The target is a DUF4031 domain-containing protein from Actinomycetes, possibly a single domain of it: MTLYIDPPNWPGHGRMWSHLVSDVSFEELHAGAAAIGCPPRAFDGDHYDIPAERYADAVAAGAVEVGSKELVQRLTAAGLRRPKGRPRA

The starting binder is a nanobody, numbered sequentially along its chain rather than by an antibody scheme: QVQLVESGGGLVQAGGSLRLSCVVSGSNFDEDANGWYRQAPGKQRELVAAIAPSGVPYYVDSVKGRFTISKDNAKKTVYLQMNSLKPEDTADYFCNLVYNDKYYDEVWGQGTQVTVSS

Predicted starting complex, target first:
Amino acid sequence: MTLYIDPPNWPGHGRMWSHLVSDVSFEELHAGAAAIGCPPRAFDGDHYDIPAERYADAVAAGAVEVGSKELVQRLTAAGLRRPKGRPRA
Amino acid sequence: QVQLVESGGGLVQAGGSLRLSCVVSGSNFDEDANGWYRQAPGKQRELVAAIAPSGVPYYVDSVKGRFTISKDNAKKTVYLQMNSLKPEDTADYFCNLVYNDKYYDEVWGQGTQVTVSS
């Protein structure tokens, strides 16, 4: 089981955010996110939101750091990509 | 009721150093995550550094090698050591706390002003 995370470069609600994804299945994503301690409400379509303050613990728990472009490529290749309208903020 | 009180800001010459402190009360400090953000006039608040409950830090590129975030669990205090300060570092600096519960709720301090003169 390997989850992927991008750096916390995405602004939202006065904070900065990363995205945690699986390139295998949503079942893998939900299991891995729960093991990291992500709340279920952090799930948003095809990823979990991770605040910058928790990023280092996700990486320490085994999430693989990738760029946002690679993150989207992996989601697309797995058939898991769920874009949220255009353009995405 | 969690409270965060920042201190250590002030006026400093370019190339100088400051250490910011953020004293946290009313939380299980060991289990919470913390960050330092800054906001210059007319700009959006931006992340500077973060420290996970495990003590592992994260820094934005513009401060890597110059700033160090740390925490002292016994004093329930988060620090930001700022070295080699530049005029571009001038801002209000805010400490936050992100709870270890599953909601990612946060609390903010009132901020401390840092002014770097050239």

The site centers on the target's Glu53 and Arg54, flanked by Arg15, Pro39, Arg41 and a helical stretch from Tyr55 to Asp57. The nanobody meets it with all three CDRs and part of its framework. Every structure and outcome here is computed, with designs judged on a predicted interface and never in an assay. Mutations are all in the nanobody, and each variant is built on and compared with the working design, the best one so far.

With Ala52→Asn + Asn96→Tyr + Tyr103→Asp, predicted binding is weaker. Originally, CDR2's Ala52 rests against target Asp57, while in CDR3 Asn96 hydrogen-bonds to target Glu53 and Tyr103 lies against target Arg41. The variant has no reliable pose, and the blame cannot be divided among the three.

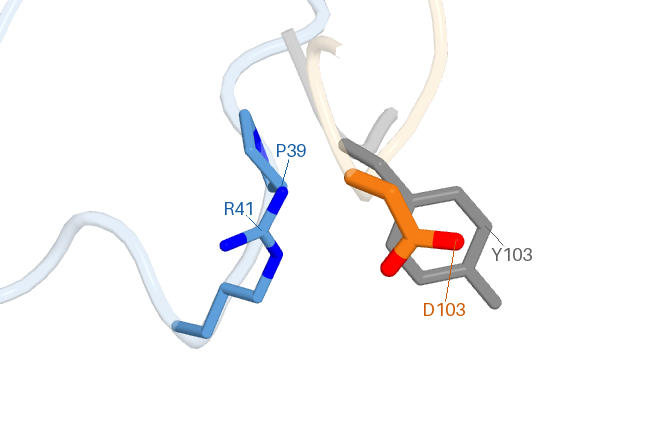
Tyr103→Asp near target Pro39 and Arg41, overlaid on the earlier pose, with the old side chain gray, the new one orange and target residues blue. Dashes in these pictures mark polar contacts in a single prediction; a bond that most other predictions lack is treated as absent in the text.

Tyr103→Asp alone is disfavored by the calculation. A carboxylate might seem a natural partner for target Arg41, but again no convincing complex forms. The ring's broad packing surface probably matters more here than a complementary charge.

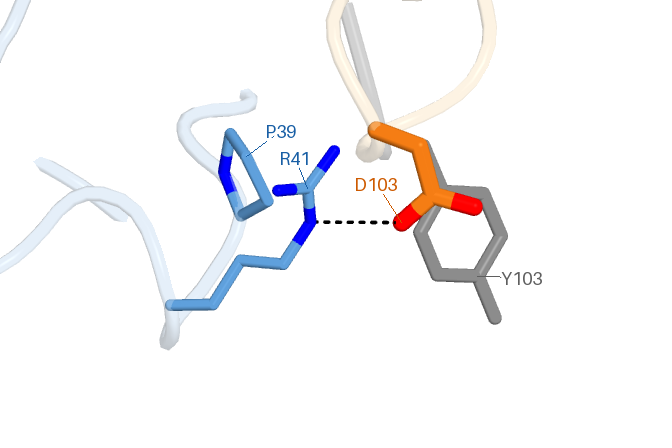
Tyr103→Asp beside target Pro39 and Arg41.

Gly35→Gln + Tyr58→Thr + Val98→Arg is predicted to diminish binding. CDR1's Gly35 only grazes target Glu53, CDR2's Tyr58 covers target Pro8 and Tyr55, and CDR3's Val98 sits against Glu53 with its backbone bonded to target Arg54. Crowding around Glu53 or loss of the ring could each explain why the pose becomes uncertain.

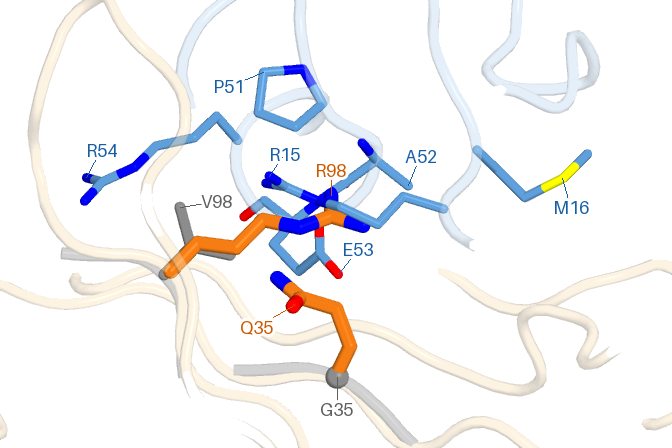
Val98→Arg and Gly35→Gln overlaid on the earlier pose, near target Arg15, Glu53 and Arg54.

Pro53→Ser + Tyr58→Phe + Lys102→Pro is inferior by the score. In the working design, CDR2's Pro53 leans on target Arg54, and CDR3's Lys102 just brushes target Pro39 and Arg41. Removing one proline and adding another could reshape both loops, but without a dependable pose the cause stays open.

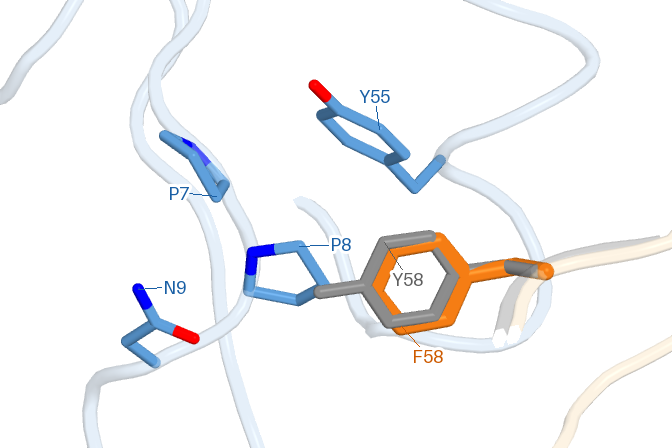
Tyr58→Phe overlaid on the earlier pose, by target Pro8 and Tyr55.

The calculation disfavors Asn34→Leu + Lys102→Asn + Asp105→Tyr. All three original residues are marginal to the interface, with CDR1's Asn34 near target Glu53 and the two CDR3 residues near target Arg41. Such light contacts do not explain why the variant fails to settle on the target.

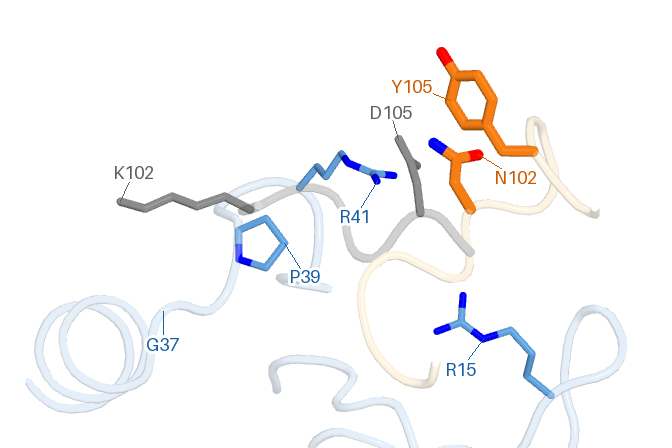
Lys102→Asn and Asp105→Tyr overlaid on the earlier pose, near target Arg15, Pro39 and Arg41.

Tyr58→Phe by itself leaves predicted binding about the same, and is not kept. Phenylalanine covers target Pro8 and Tyr55 just as tyrosine does, so the hydroxyl appears dispensable. The earlier setback involving this mutation therefore probably owes more to Pro53→Ser or Lys102→Pro.

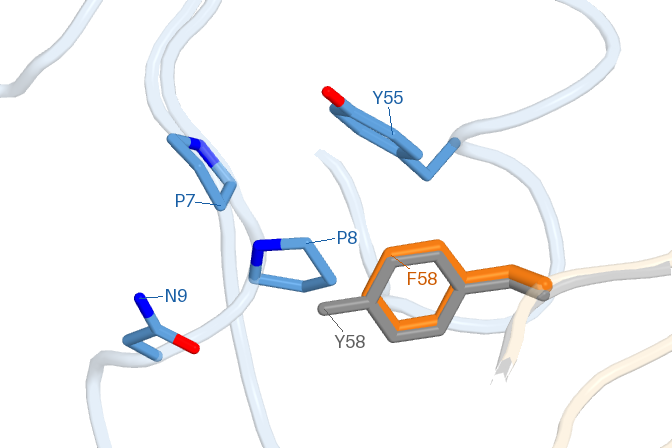
Tyr58→Phe against target Pro8 and Tyr55.

Tyr99→Pro is predicted to boost binding, and this variant becomes the working design. This CDR3 position hydrogen-bonds to target Arg54 through its backbone, and proline preserves that bond. Nearby, the nanobody's Tyr104 gains packing against target Arg41 and gives up a backbone bond to target Arg15. Proline may help by restricting the loop to a shape that suits the site.

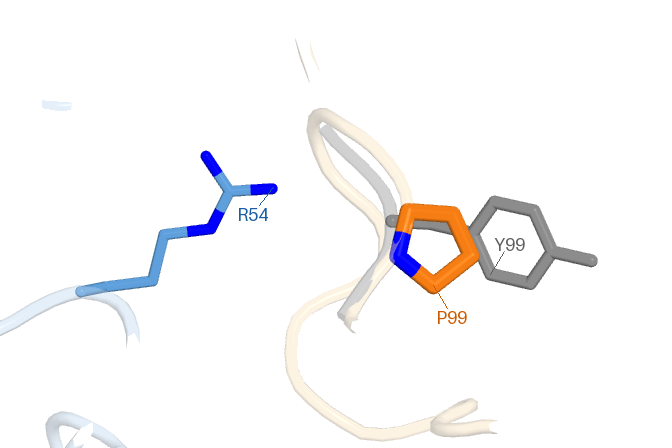
Tyr99→Pro next to target Arg54.

Predicted binding weakens with Glu106→Tyr. CDR3's Glu106 forms a salt bridge with target Arg15; tyrosine still lies against that arginine and bonds to the backbone of target His13. However, the nanobody's Tyr37 and Tyr103 lose hydrogen bonds to target Met16 and Arg15, respectively, suggesting that the bulky ring unsettles its neighbors.

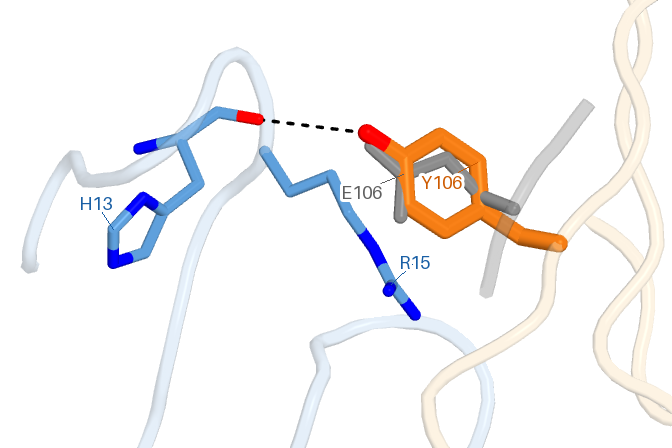
Glu106→Tyr with target His13 and Arg15.

Lys102→Asn on its own is favored by the calculation and is carried forward. Lysine has no steady contact in the working design, whereas asparagine nestles against target Arg41, plausibly because a shorter, neutral side chain avoids charge repulsion. The loop's other contacts shift too: Tyr103 reaches target Trp17, and Tyr104 leaves Arg41 and hydrogen-bonds to target Asp49. Pro99 loses its bond to target Arg54, while CDR2's Ser54 adds a backbone bond to target Asp57. This mutation was also in a disfavored triple, so a group's result can mislead about its members.

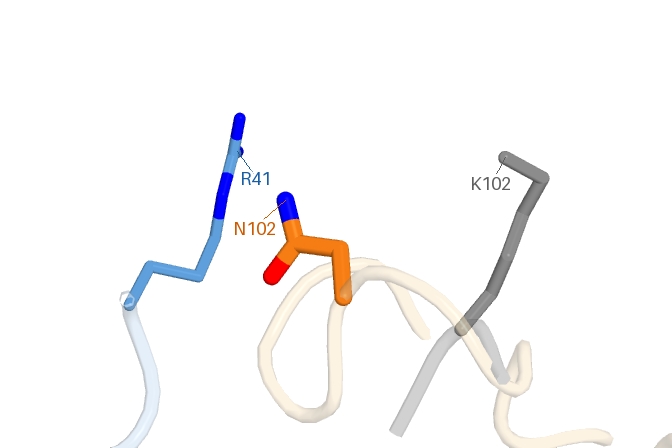
Lys102→Asn beside target Arg41.

Val56→Trp makes predicted binding much weaker. The CDR2 valine fits against target Ala56, but tryptophan finds no lasting contact and the nanobody adopts a different pose. The indole is probably too large for this spot on the helix.

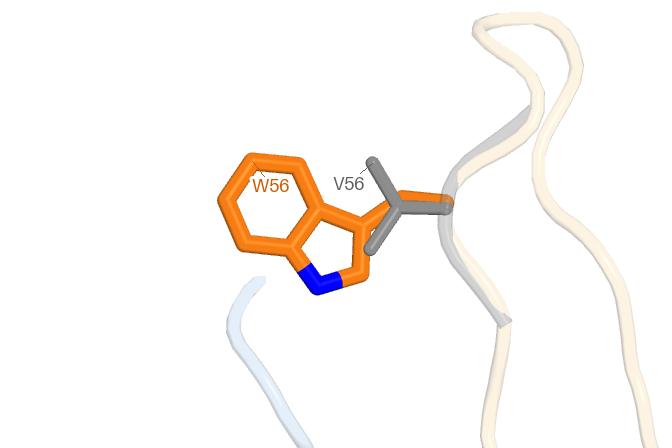
Val56→Trp, with the old binder laid onto the new pose and no target residue close enough to draw.

Ala52→Tyr is strongly disfavored by the calculation. The nanobody's alanine puts just a methyl group against target Asp57, and with a ring there no trustworthy pose emerges. CDR2 seems to approach the helix too closely to admit one.

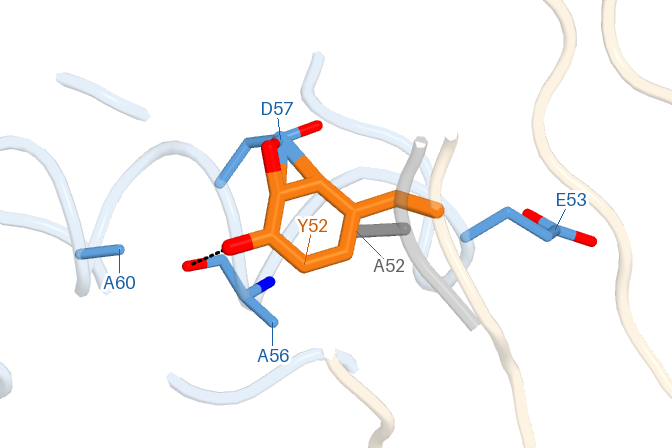
Ala52→Tyr among target Glu53, Ala56, Asp57 and Ala60.

Ala50→Ile is far inferior by the score. This CDR2 alanine lies against target Glu53, and the complex loses definition when it is enlarged. A branched hydrocarbon would likely crowd the glutamate while offering its charge no partner.

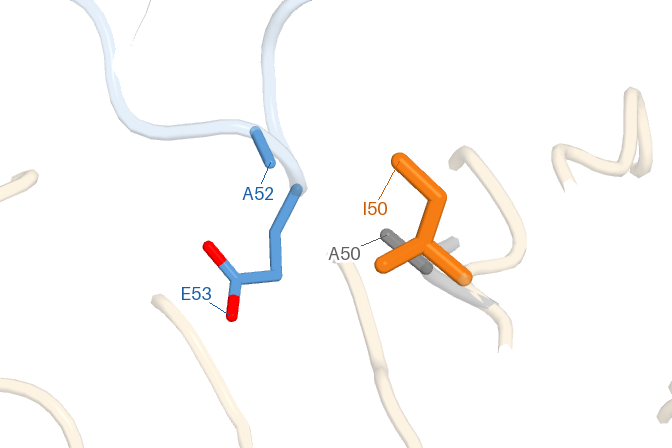
Ala50→Ile near target Ala52 and Glu53.

Val56→Leu + Asn96→Arg + Asn102→Leu is predicted to diminish binding sharply. It alters the contacts with target Ala56, Glu53 and Arg41 at once and yields no credible pose. Arginine could in principle pair with Glu53, but may be too long to replace Asn96; its own effect is not isolated.

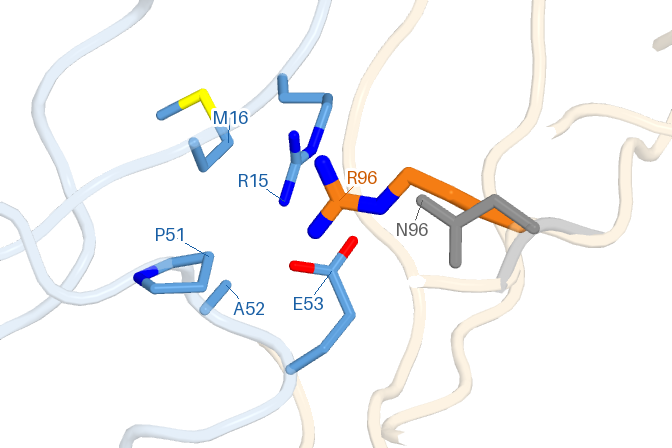
Asn96→Arg overlaid on the earlier pose, near target Arg15, Met16 and Glu53.

The calculation is essentially indifferent to Glu106→Ser, so the working design stands. Serine keeps contact with target Arg15 without the salt bridge. Framework Arg45 loses its bond to target Gly14, while Tyr37 gains packing on target Glu53 and Pro99 regains its bond to target Arg54. The salt bridge thus looks expendable, which points to bulk as tyrosine's problem here.

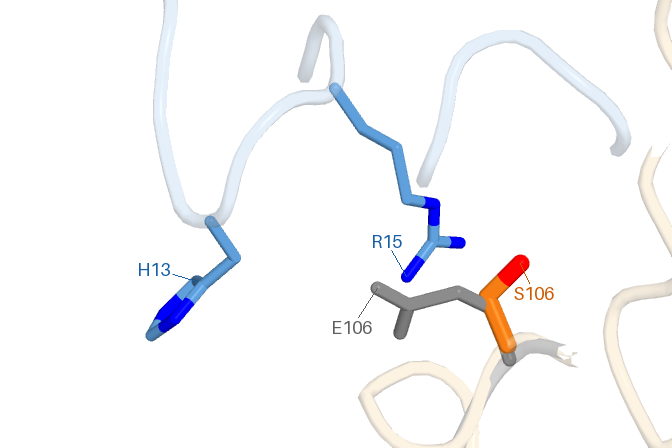
Glu106→Ser with target His13 and Arg15.

With Glu31→Thr + Asn100→Pro + Glu106→Thr, predicted binding is stronger, and all three enter the working design. CDR1's Thr31 retains the backbone bond to target Arg54, and CDR3's Pro100, like the asparagine just before it, only skims target Gly37, Pro39 and Arg54. Thr106 rests on target Arg15 without a salt bridge, with the same changes at Tyr37 and Arg45 that serine brought. A second proline may stiffen CDR3, but the contacts do not explain the gain, and no single mutation can claim it.

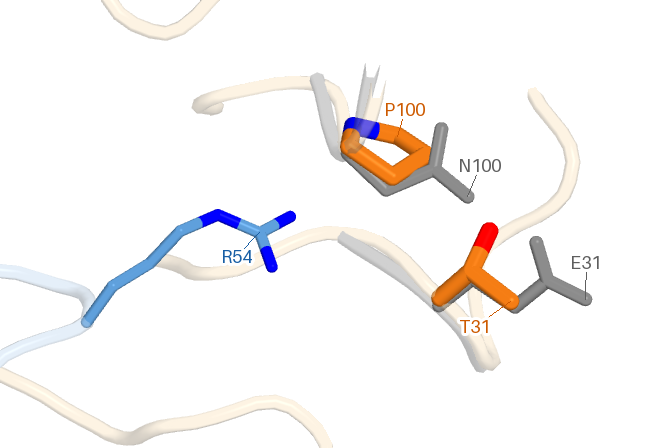
Asn100→Pro and Glu31→Thr around target Arg54.

Thr106→Ile is inferior by the score. Isoleucine still touches target Arg15, and Tyr37 gains a bond to the backbone of target Met16, but Tyr103 loses its packing on target Trp17. A larger, wholly nonpolar side chain seems less suited to this place beside the arginine.

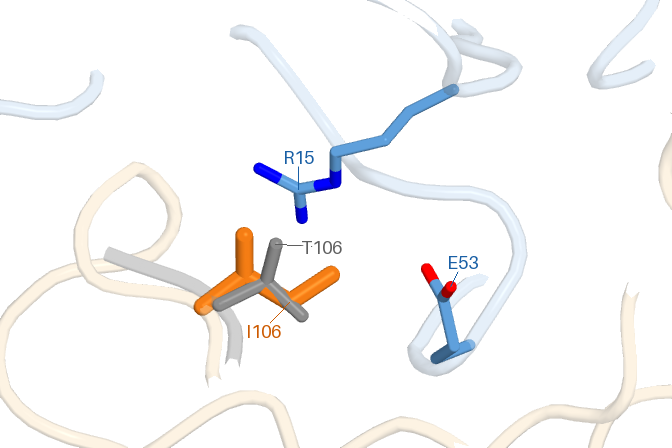
Thr106→Ile with target Arg15 and Glu53.

Tyr104→Val is predicted to diminish binding. By this stage the CDR3 tyrosine lies against target Trp17, Ala42 and Asp49 and hydrogen-bonds to the aspartate. Valine manages only a backbone bond to target Arg15, and Asn102 comes away from target Arg41. Both the ring's reach and its hydroxyl probably count here.

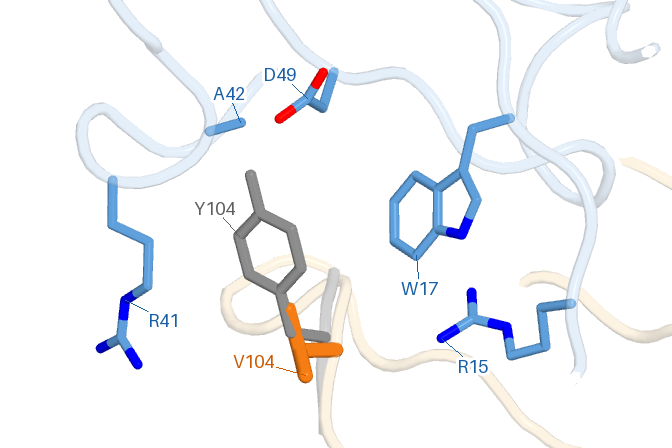
Tyr104→Val amid target Arg15, Trp17, Ala42 and Asp49.

For Asn102→Thr, predicted binding is much weaker. Threonine hardly reaches target Arg41, and Tyr104 moves onto that arginine, losing its packing on target Asp49, although Pro99 recovers its bond to target Arg54. Removing lysine's charge is evidently not enough; asparagine's shape or backbone preferences may be what positions the loop.

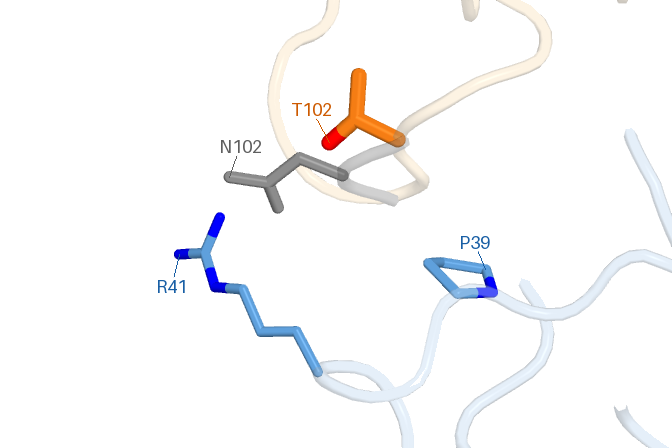
Asn102→Thr near target Pro39 and Arg41.

Pro100→Trp is disfavored by the calculation. Where proline makes only glancing contact, tryptophan forms a backbone bond to target Arg54, and Tyr103 adds a bond to the backbone of target Asp49. Yet Thr31, Ala33 and Val98 all lose their hold on Arg54, so the new bonds apparently fail to repay that disruption.

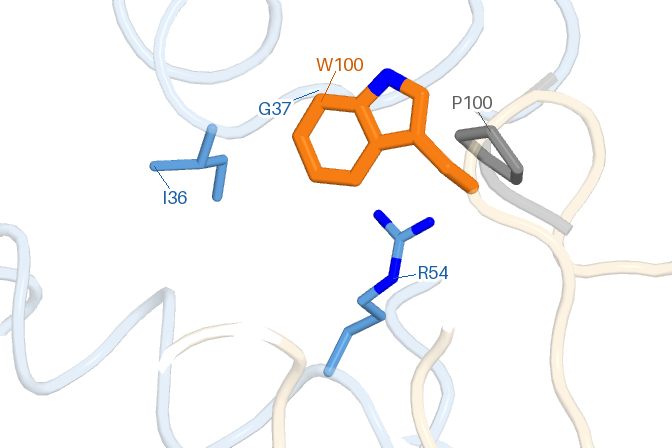
Pro100→Trp near target Ile36, Gly37 and Arg54.

The best design overall carries Glu31→Thr + Tyr99→Pro + Asn100→Pro + Lys102→Asn + Glu106→Thr. It is far superior to the start by the score, though its modelled interface is only moderately confident: QVQLVESGGGLVQAGGSLRLSCVVSGSNFDTDANGWYRQAPGKQRELVAAIAPSGVPYYVDSVKGRFTISKDNAKKTVYLQMNSLKPEDTADYFCNLVPPDNYYDTVWGQGTQVTVSS

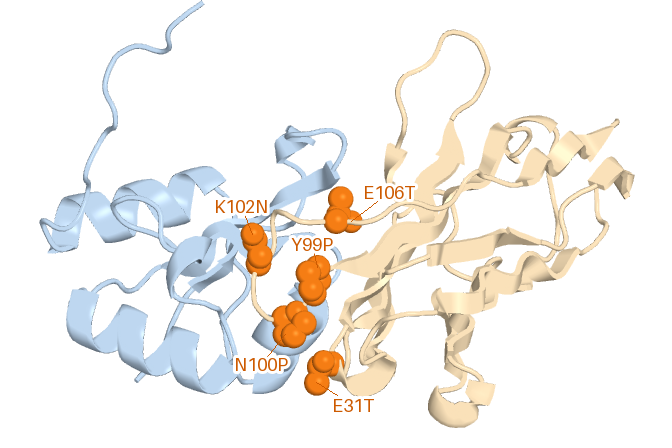
The whole final complex, with the target pale blue, the binder pale orange and side chains that differ from the start as orange spheres.

Against this target, the predictions favor a close fit of compact side chains around its Glu53 and the adjoining helix. The nanobody's Tyr37 and Asn96 hydrogen-bond to that glutamate, with Ala33, Ala50 and Val98 around it, while the backbones of Thr31 and Val98 hold target Arg54. In CDR2, Ala52, Ser54 and Val56 meet target Ala56 and Asp57, and either tyrosine or phenylalanine at 58 covers target Pro8 and Tyr55.

In CDR3, they favor proline at 99, asparagine at 102 against target Arg41, and tyrosines at 103 and 104, which spread over target Trp17 and Ala42, with Tyr104 bonding to target Asp49. Proline at 100 is preferred to tryptophan, and a small hydroxyl-bearing residue at 106 suffices beside target Arg15. They disfavor added bulk at nanobody positions 50, 52, 56 and 106, threonine at 102, and replacing either CDR3 tyrosine with a small residue, even one whose charge complements a nearby arginine.